# Side-chain substitutions in a minibinder against a thioesterase-like protein

The target is a Veillonellaceae protein containing a fluoroacetyl-CoA-specific thioesterase-like domain. The site lies mainly on its β-strands, with neighbouring loops and helices at the margins.

Target sequence: MKEVCELDLNDFLSVGQNAITQHMVEPSDATNGYSNAFPGLLATPGLLHWMIDASIDAIDPYLPDDYASIGISVHFVHTAPTSVGMTVTVHAGIIAITDHDITLSIKAWDEQGEIGHGIHKRAVVSKKMLLAKADERTKLLLRRQTNKQVGGMQ

Starting minibinder, 72 residues: GRRRRRRFQYFILEVEDEDGREYTAIVDRDGEFVLPQNVDDERVLAAYESLAEEVKENPDSIDDVTLRLRLR

This is the structural model for those sequences.
Amino acid sequence: MKEVCELDLNDFLSVGQNAITQHMVEPSDATNGYSNAFPGLLATPGLLHWMIDASIDAIDPYLPDDYASIGISVHFVHTAPTSVGMTVTVHAGIIAITDHDITLSIKAWDEQGEIGHGIHKRAVVSKKMLLAKADERTKLLLRRQTNKQVGGMQ
Amino acid sequence: GRRRRRRFQYFILEVEDEDGREYTAIVDRDGEFVLPQNVDDERVLAAYESLAEEVKENPDSIDDVTLRLRLR
């Protein structure tokens, strides 16, 4: 990730920087594309989505326009069920900045209390450079496949 | 601007009762609650108001996103 970021992140971000988002649980948050075993309850991937959204909100608005954060890892627990129609509040806060990586604390509550918490790591990257790197990886794969078809493994 | 000390836009208020049960609220820099307050315990509510007032009085002096109070 370091080869796609030229910024000193301490110029734009600080430990403690945070964001809050709030979401009413809709039926689409309960079962959309996941298990249908619990149709009235917020699905774990839906909660994670909101935790990542809050993490982005704590970072990306403060970056230069040609930069964004991208997810590296997530370690979280979903500790309570939340029904459709309830409101979920999500907090994400920067707890460490190391080179071009950002570590965030993520936490969520509904009206009854905590429903999840964890740690999320993101990297700040140039949008253009990361897309170019992804294109290069694709072209290298296609070149190897073409060489197998042409060269006798052809 | 004076944005050099502006780190936290929100603060987490954690109150712990005598049994170790934790209660959480979230306030903005003005001490206004953003997490619904679904607690009937008057001591917890008073603790929330005390911590929220601490935030409101000087949010830039607070160096931890979480303010804690233990009921006795």
């Amino acid at each position: 990730m370091k080869e796609v970021c030229e910024l000193d992140l301490n110029d734009f971000l600080s430990v403690g920087q945070n964001a809050i988002t709030q979401h009413m649980v809709e039926p689409s948050d309960a079962t959309n594309g996941y298990s249908n075993a619990f149709p009235g309850l917020l699905a774990t991937p839906g909660l994670l989505h909101w935790m990542i959204d809050a993490s982005i909100d704590a970072i990306d608005p403060y970056l230069p326009d040609d930069y964004a954060s991208i997810g590296i890892s997530v370690h979280f627990v979903h500790t309570a069920p939340t029904s459709v129609g309830m409101t979920v509040t999500v907090h994400a806060g920067i707890i460490a900045i190391t080179d071009h990586d950002i570590t965030l604390s993520i936490k969520a509550w509904d009206e009854q209390g905590e429903i999840g918490h964890g740690i999320h790591k993101r990297a700040v990257v140039s949008k253009k450079m990361l897309l170019a790197k992804a294109d290069e990886r694709t072209k290298l794969l296609l070149r190897r496949q073409t060489n197998k078809q042409v060269g006798g493994m052809q | 601007g004076r944005r050099r000390r502006r780190r936290f836009q929100y603060f987490i208020l954690e109150v712990e009762d005598e049994d170790g049960r934790e209660y959480t609220a979230i306030v903005d820099r003005d001490g206004e609650f953003v997490l619904p307050q679904n607690v009937d315990d008057e001591r917890v509510l008073a603790a929330y108001e005390s911590l929220a007032e601490e935030v409101k009085e000087n949010p830039d002096s607070i160096d931890d996103v979480t303010l804690r109070l233990r009921l006795r």

All structures and binding outcomes here are computed predictions, not measurements. Each mutant is built on the current lead, the best design so far, beginning with the starting sequence. Residues belong to the binder unless identified as the target's.

## 1. Positions 12 and 38

Here serine in place of Ile12 and tyrosine in place of Asn38 are examined. Predicted binding is greatly diminished, and both are dropped.

In the starting design, Ile12 on the first strand rests against target His91, while loop residue Asn38 hydrogen-bonds to the backbone of target Glu111. Serine offers less packing surface, and tyrosine is much bulkier than asparagine. Either could matter, but the mutant cannot be placed reliably on the target, so its contacts are unknown.

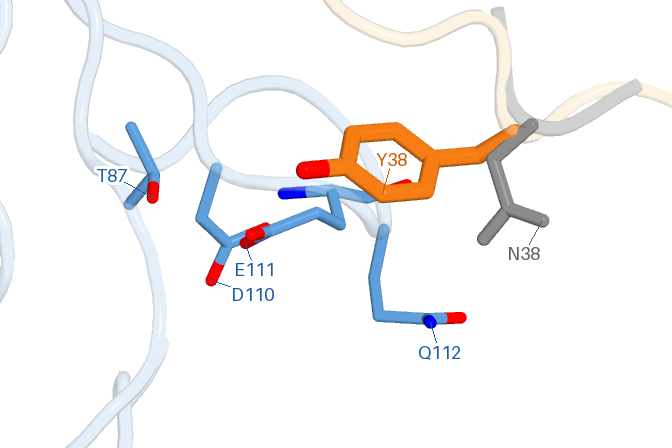
Tyrosine (orange) in place of Asn38 (gray), overlaid on the earlier pose, with target Thr87, Asp110, Glu111 and Gln112 in blue. Only one of the repeated predictions is pictured each time, with dashes for its possible hydrogen bonds; only those that persist from model to model count as bonds in the text.

## 2. Positions 8 and 10

Valine in place of Phe8 with threonine in place of Tyr10 yields a binder predicted to grip far less firmly. The current lead stands.

Both positions lie in a loop. Phe8 covers target Gly16, while Tyr10 lies against target Ala19 and Ile20 and makes a backbone hydrogen bond to target Asn18. Short, branched side chains may not span these surfaces, though the mutant has no dependable modelled position in which to check this.

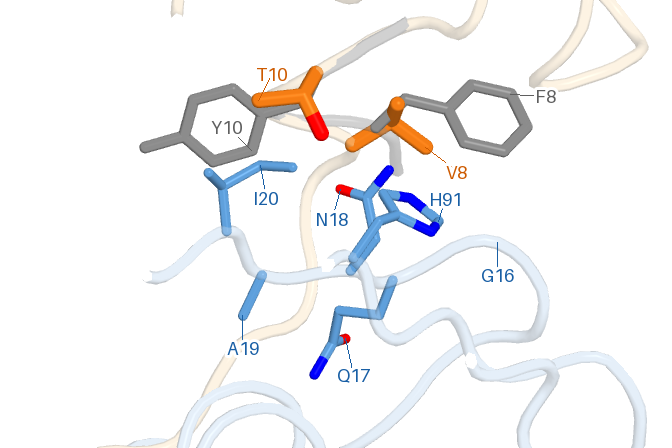
Valine in place of Phe8 and threonine in place of Tyr10, overlaid on the earlier pose beside target Gly16 through Ile20.

## 3. Positions 10 and 38

Against the current lead, leucine in place of Tyr10 with threonine in place of Asn38 is predicted to make a much poorer binder. Neither is kept.

The pair removes the ring beside target Ala19 and Ile20 and the amide that bonds to target Glu111. How the mutant would sit is uncertain, and the two effects cannot be separated.

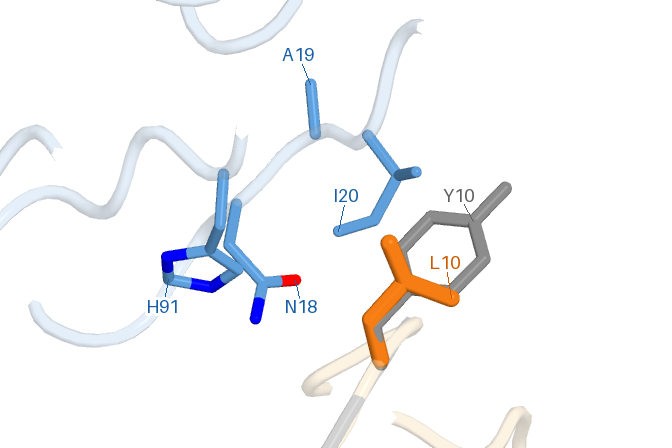
Leucine in place of Tyr10, overlaid on the earlier pose near target Asn18, Ala19, Ile20 and His91.

## 4. Position 9

Histidine in place of Gln9 is examined next. Computed binding is essentially unaffected, so glutamine stays.

This loop position keeps its backbone hydrogen bond to target Asn18, and the ring adds packing against target Gln17 and Tyr62. Meanwhile, target Gln22 gains a contact with Leu35 but loses its hydrogen bond with the Val34 backbone. These changes may offset one another.

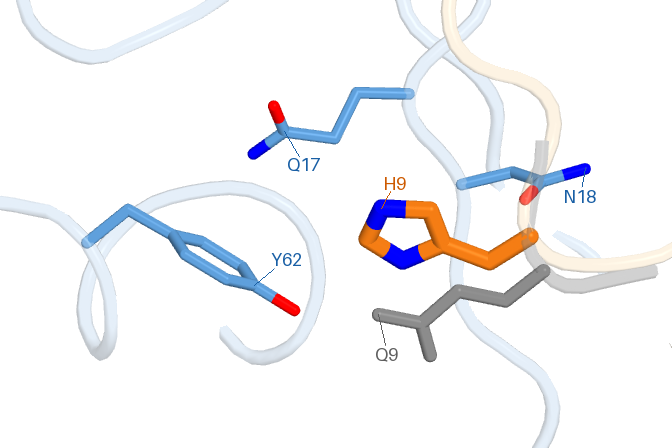
Histidine in place of Gln9, with target Gln17, Asn18 and Tyr62.

## 5. Positions 8 and 65

Isoleucine in place of Phe8 with proline in place of Val65 yields a binder expected to grip more firmly. It becomes the current lead.

Ile8 covers target Gly16, as phenylalanine did. Loop residue Val65 only grazed target Asn18 and His91, whereas proline settles against that same glycine. Glycine has no side chain, so nonpolar groups can approach its backbone closely. The pair may fit this spot more snugly, but neither substitution can be credited alone.

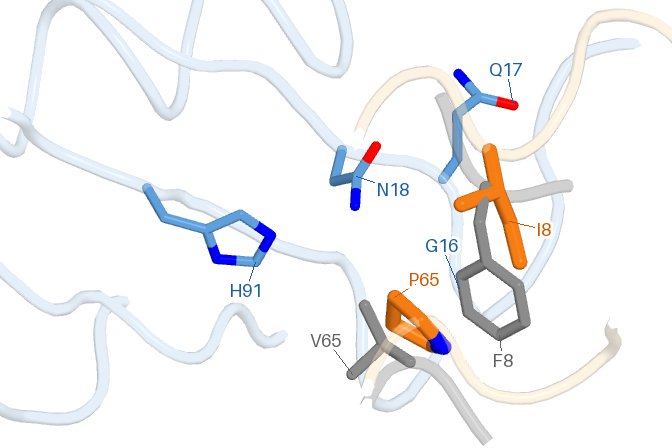
Isoleucine in place of Phe8 and proline in place of Val65, with target Gly16, Gln17, Asn18 and His91.

## 6. Position 35

Against the current lead, valine in place of Leu35 is predicted to leave a poorer binder, and is discarded.

From the third strand, leucine reaches both Thr89 and Trp109 of the target. Valine, one carbon shorter, touches only the threonine. Losing nonpolar contact with the broad tryptophan ring probably accounts for the cost.

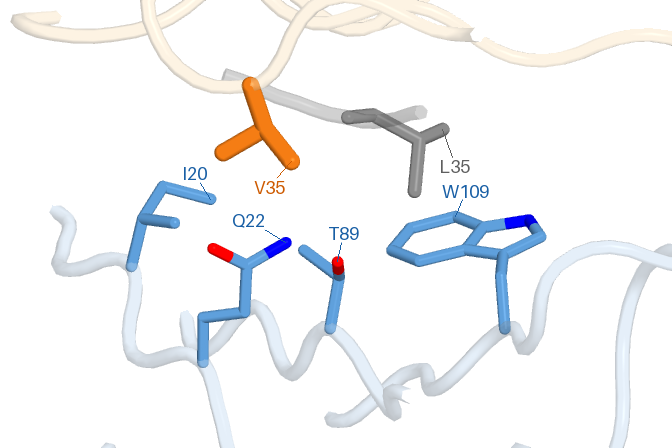
Valine in place of Leu35, with target Ile20, Gln22, Thr89 and Trp109.

## 7. Position 35

Here tyrosine in place of Leu35 is examined. Predicted binding is enhanced, and this mutant becomes the current lead.

Tyrosine retains the packing against target Thr89 and Trp109 and adds a hydrogen bond to the backbone of target Asp110. A ring tipped with a hydroxyl seems well suited to a nonpolar patch bordered by exposed backbone. The binder also shifts, letting Arg6 hydrogen-bond with target Phe12 and Ser14 and lean on target Gln17, so the benefit may not be wholly local.

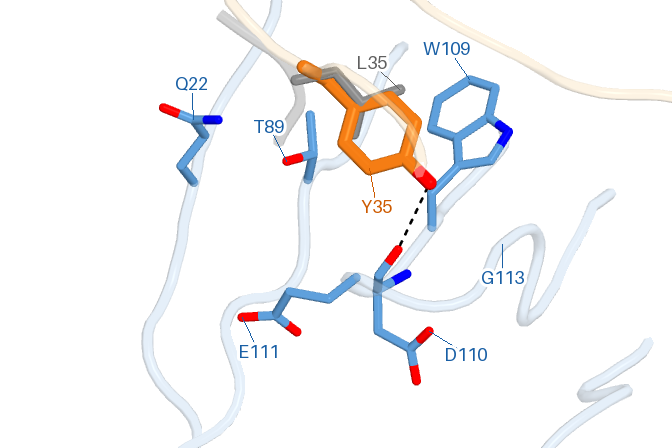
Tyrosine in place of Leu35, with target Thr89, Trp109 and Asp110.

## 8. Position 5

Tyrosine in place of Arg5 yields a binder modelled to grip about as firmly. It is not carried forward.

On the first helix, arginine merely brushes target Ser14, and tyrosine is similarly marginal beside target Tyr62. Arg6 loses its hydrogen bonds to target Phe12 and Ser14 without evident cost, suggesting that they contribute little.

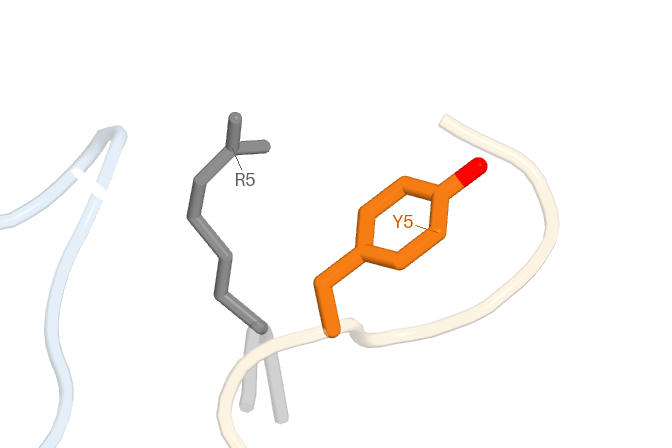
Tyrosine in place of Arg5, with the old binder overlaid on the new pose and no target residue near enough to draw.

## 9. Positions 26 and 34

Valine in place of Ile26 with arginine in place of Val34 is predicted to make a far poorer binder. The current lead is retained.

On the second strand, Val26 still meets target Ile20 and Trp109. On the third, Arg34 loses valine's backbone hydrogen bond to target Gln22 and only skims target Ile20. The following loop also loosens: Gln37 loses a hydrogen bond to target Gln112 and contact with target Gly113, and Asn38 loses its backbone bond to target Glu111. This wider disruption may explain the result, whichever substitution causes it.

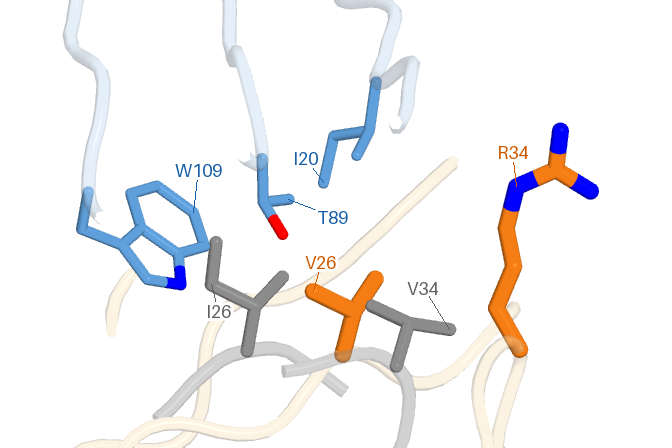
Valine in place of Ile26 and arginine in place of Val34, with target Ile20, Thr89 and Trp109.

## 10. Position 8

Here glutamine in place of Ile8 is examined. Computed binding is diminished, so isoleucine stays.

Glutamine still touches target Gly16, but its polar amide is probably a less suitable cover than a hydrocarbon. Arg6 also loses its hydrogen bond to the backbone of target Phe12, although mutant 8 tolerates that loss.

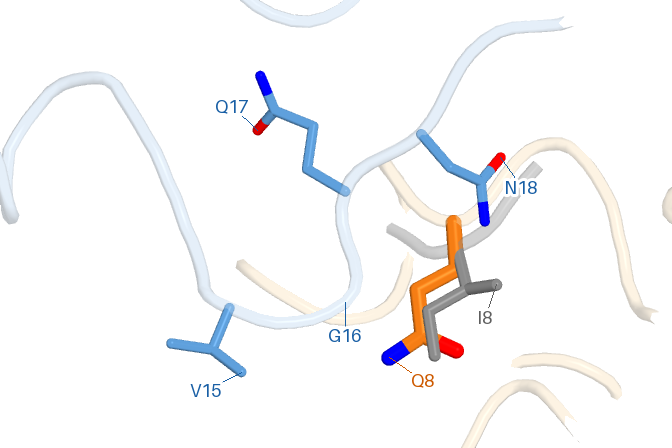
Glutamine in place of Ile8, with target Val15 through Asn18.

## 11. Positions 9 and 36

Lysine in place of Gln9 with glutamine in place of Pro36 yields a binder predicted to grip more firmly. Both enter the current lead.

Lys9 keeps the backbone hydrogen bond to target Asn18. Position 36, on the third strand, has no lasting target contact just before or after the change. Elsewhere, Asn38 gains packing against target Glu111, and Arg6 loses its backbone bond to target Ser14. These small differences do not clearly explain the gain or identify its source.

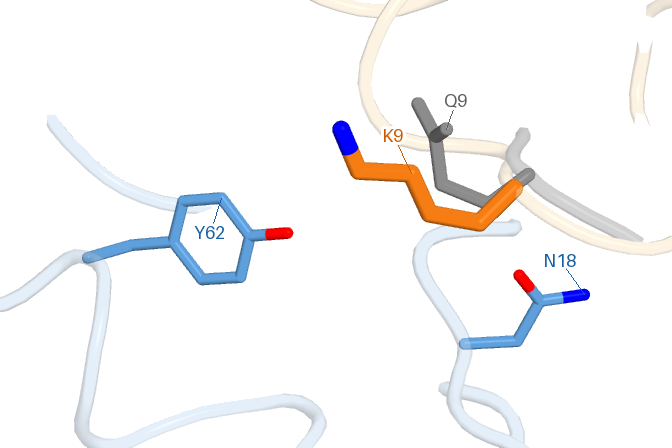
Lysine in place of Gln9, with target Asn18 and Tyr62.

## 12. Positions 12 and 37

Against the current lead, glutamate in place of Ile12 with arginine in place of Gln37 is predicted to leave a poorer binder. Both are dropped.

Position 12 exchanges packing against target His91 for a salt bridge to target Lys107 and contact with target Trp109, while Tyr10 gains packing against target Asn18. Arg37 preserves glutamine's contacts with target Gln112 and Gly113. The contacts offer no obvious explanation, though stripping water from a carboxylate may cost more than its salt bridge returns.

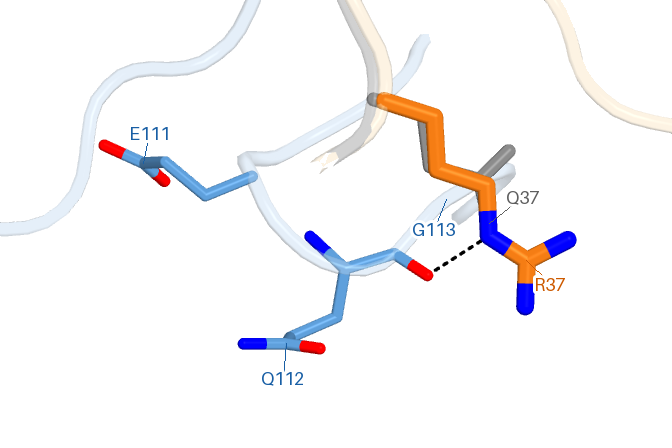
Arginine in place of Gln37, with target Glu111, Gln112 and Gly113.

## 13. Positions 4 and 7

Asparagine in place of Arg4 and glutamine in place of Arg7 are examined together. Predicted binding is about the same, and neither is adopted.

Arg4 scarcely reaches target Ser14, but Arg7 hydrogen-bonds to the backbone of target Phe12 and lies against target Gln17 and Tyr62. Neither replacement maintains a contact, while Tyr35 gains packing against target Asp110. The first helix therefore appears to contribute little.

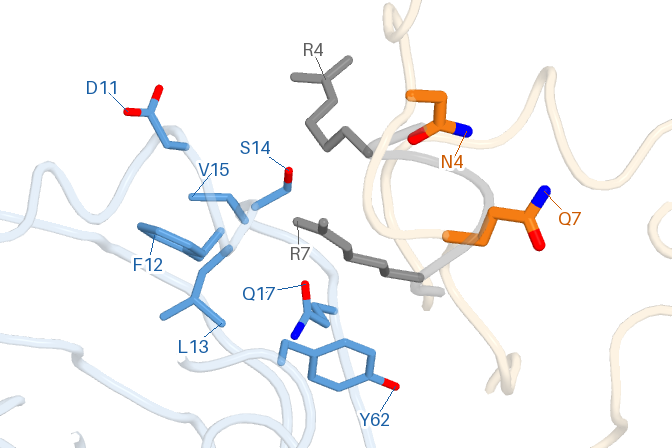
Asparagine in place of Arg4 and glutamine in place of Arg7, with target Phe12, Ser14, Gln17 and Tyr62.

## 14. Positions 24 and 65

Isoleucine in place of Thr24 with glutamine in place of Pro65 yields a binder expected to grip far less firmly. The current lead stands.

Position 24, on the second strand, contacts target Trp109 either way. Gln65 trades proline's close fit against target Gly16 for glancing contacts with target Gly16, Asn18, His91 and Gly93. That looser fit may hurt, but the larger isoleucine could also be responsible.

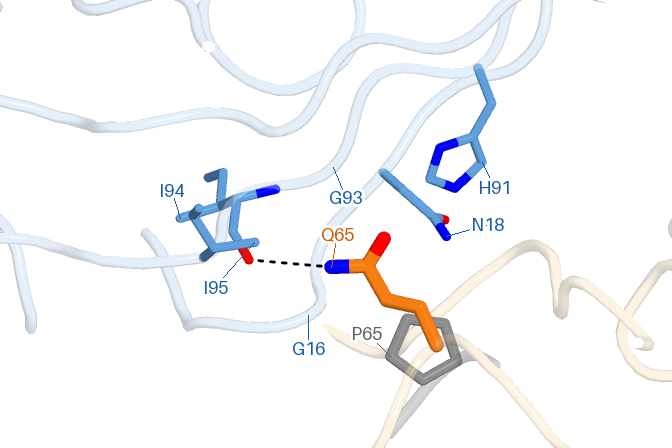
Glutamine in place of Pro65, with target Gly16, Asn18, His91 and Gly93.

## 15. Positions 3 and 35

Lysine in place of Arg3 with arginine in place of Tyr35 is predicted to make a much poorer binder. Neither is kept.

In the first helix, position 3 loses only a faint contact with target Asp11. Arg35 reproduces tyrosine's contacts with target Thr89, Trp109 and Asp110, yet Gln37 loses contact with target Gly113 and Asn38 releases target Glu111. A flexible, charged chain may support this loop less well than a ring, although the arginine is not tested alone.

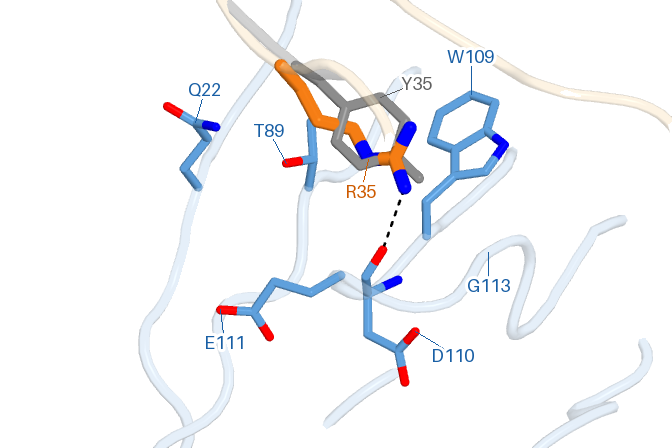
Arginine in place of Tyr35, with target Thr89, Trp109, Asp110, Glu111 and Gly113.

## 16. Positions 38 and 65

Here alanine in place of Asn38 and aspartate in place of Pro65 are examined. Modelled binding is essentially unaffected, leaving the current lead in place.

Ala38 loses packing against target Glu111 but keeps the backbone-to-backbone hydrogen bond, which needs no side-chain amide. Asp65 exchanges contact with target Gly16 for a hydrogen bond to target His91, which may compensate.

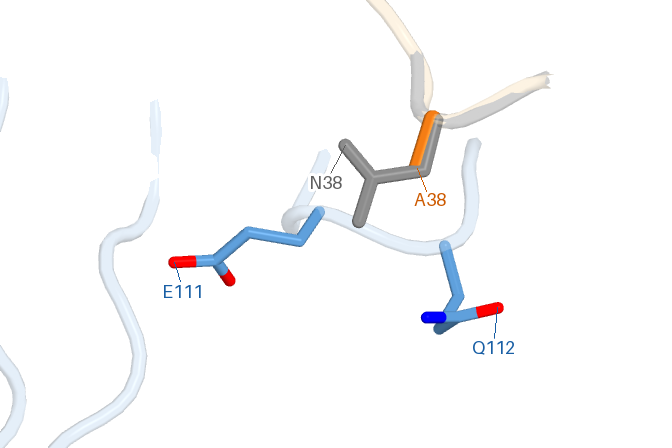
Alanine in place of Asn38, with target Glu111 and Gln112.

## 17. Positions 8 and 37

Glutamine in place of Ile8 with asparagine in place of Gln37 yields a binder predicted to grip less firmly. Both are discarded.

Gln8 still meets target Gly16. The shorter Asn37 loses the hydrogen bond to the backbone of target Gln112 and only grazes that loop, while Asn38 loses packing against target Glu111. Since Gln8 alone is unfavourable in mutant 10, the cost of shortening residue 37 is uncertain.

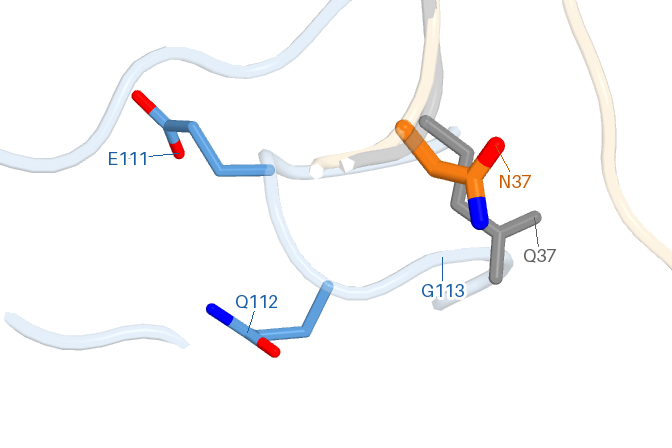
Asparagine in place of Gln37, with target Glu111, Gln112 and Gly113.

## 18. Position 10

Against the current lead, leucine in place of Tyr10 is predicted to leave a far poorer binder. Tyrosine stays.

Leucine keeps the backbone bond to target Asn18 and still touches target Ala19 and Ile20, so the contacts do not explain the drop. The flat, larger ring may cover this strand more completely. This isolated substitution suggests that losing Tyr10 also contributes to the outcomes of mutants 2 and 3.

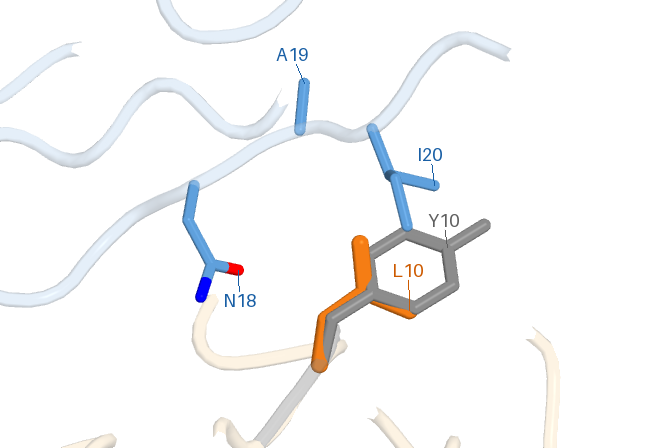
Leucine in place of Tyr10, with target Asn18, Ala19 and Ile20.

## 19. Positions 8 and 38

Here phenylalanine in place of Ile8 and alanine in place of Asn38 are examined. Predicted binding is diminished, and neither is kept.

Phe8 still covers target Gly16, while Ala38 retains its backbone bond to target Glu111 but loses the packing there. Read alongside mutants 5 and 16, this hints that isoleucine fits position 8 better than phenylalanine, though each comparison involves a second substitution.

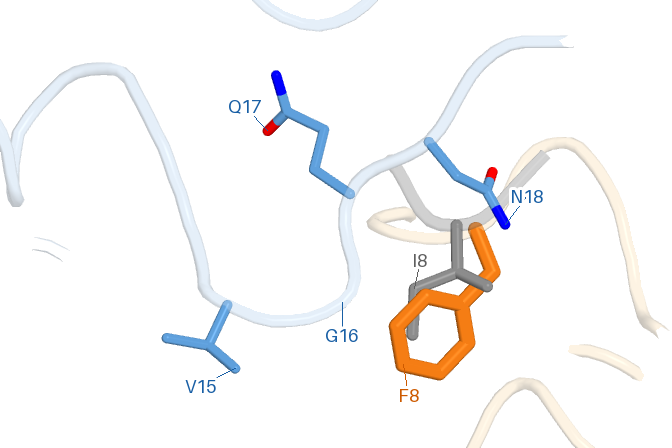
Phenylalanine in place of Ile8, with target Val15 through Asn18.

## What the target wants from a binder

The best design is mutant 11, which carries Ile8, Lys9, Tyr35, Gln36 and Pro65. It is predicted to bind far better than the start, with a confidently modelled interface.

Final sequence: GRRRRRRIKYFILEVEDEDGREYTAIVDRDGEFVYQQNVDDERVLAAYESLAEEVKENPDSIDDPTLRLRLR

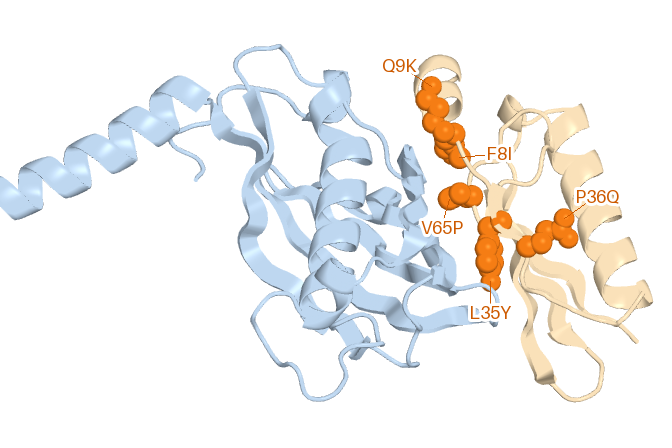
The final complex, with the target pale blue, the binder pale orange and side chains that differ from the start as orange spheres.

Along the target strand from Gly16 to Ile20, the predictions favour a nonpolar isoleucine at binder position 8 and, especially, tyrosine at 10, with the backbones of residues 9 and 10 bonding to target Asn18. Pro65 helps cover target Gly16, although aspartate is tolerated there alongside Ala38. Lys9 and Gln36 are supported only as a pair.

Around target Trp109, they favour tyrosine at 35, combining aromatic packing with a hydrogen bond to the target backbone. Thr24 and Ile26 share this patch, Ile12 meets target His91, and the Val34 backbone bonds to target Gln22. Gln37 and Asn38 engage the target from Glu111 to Gly113. These supporting positions are changed only in pairs, so their individual preferences are less certain. The first helix appears more permissive.

The predictions argue against removing the ring at 10, shortening residue 35 to valine, putting glutamine at 8, or making combinations that loosen the loop at 37 and 38, as those with arginine at 34 or 35 do.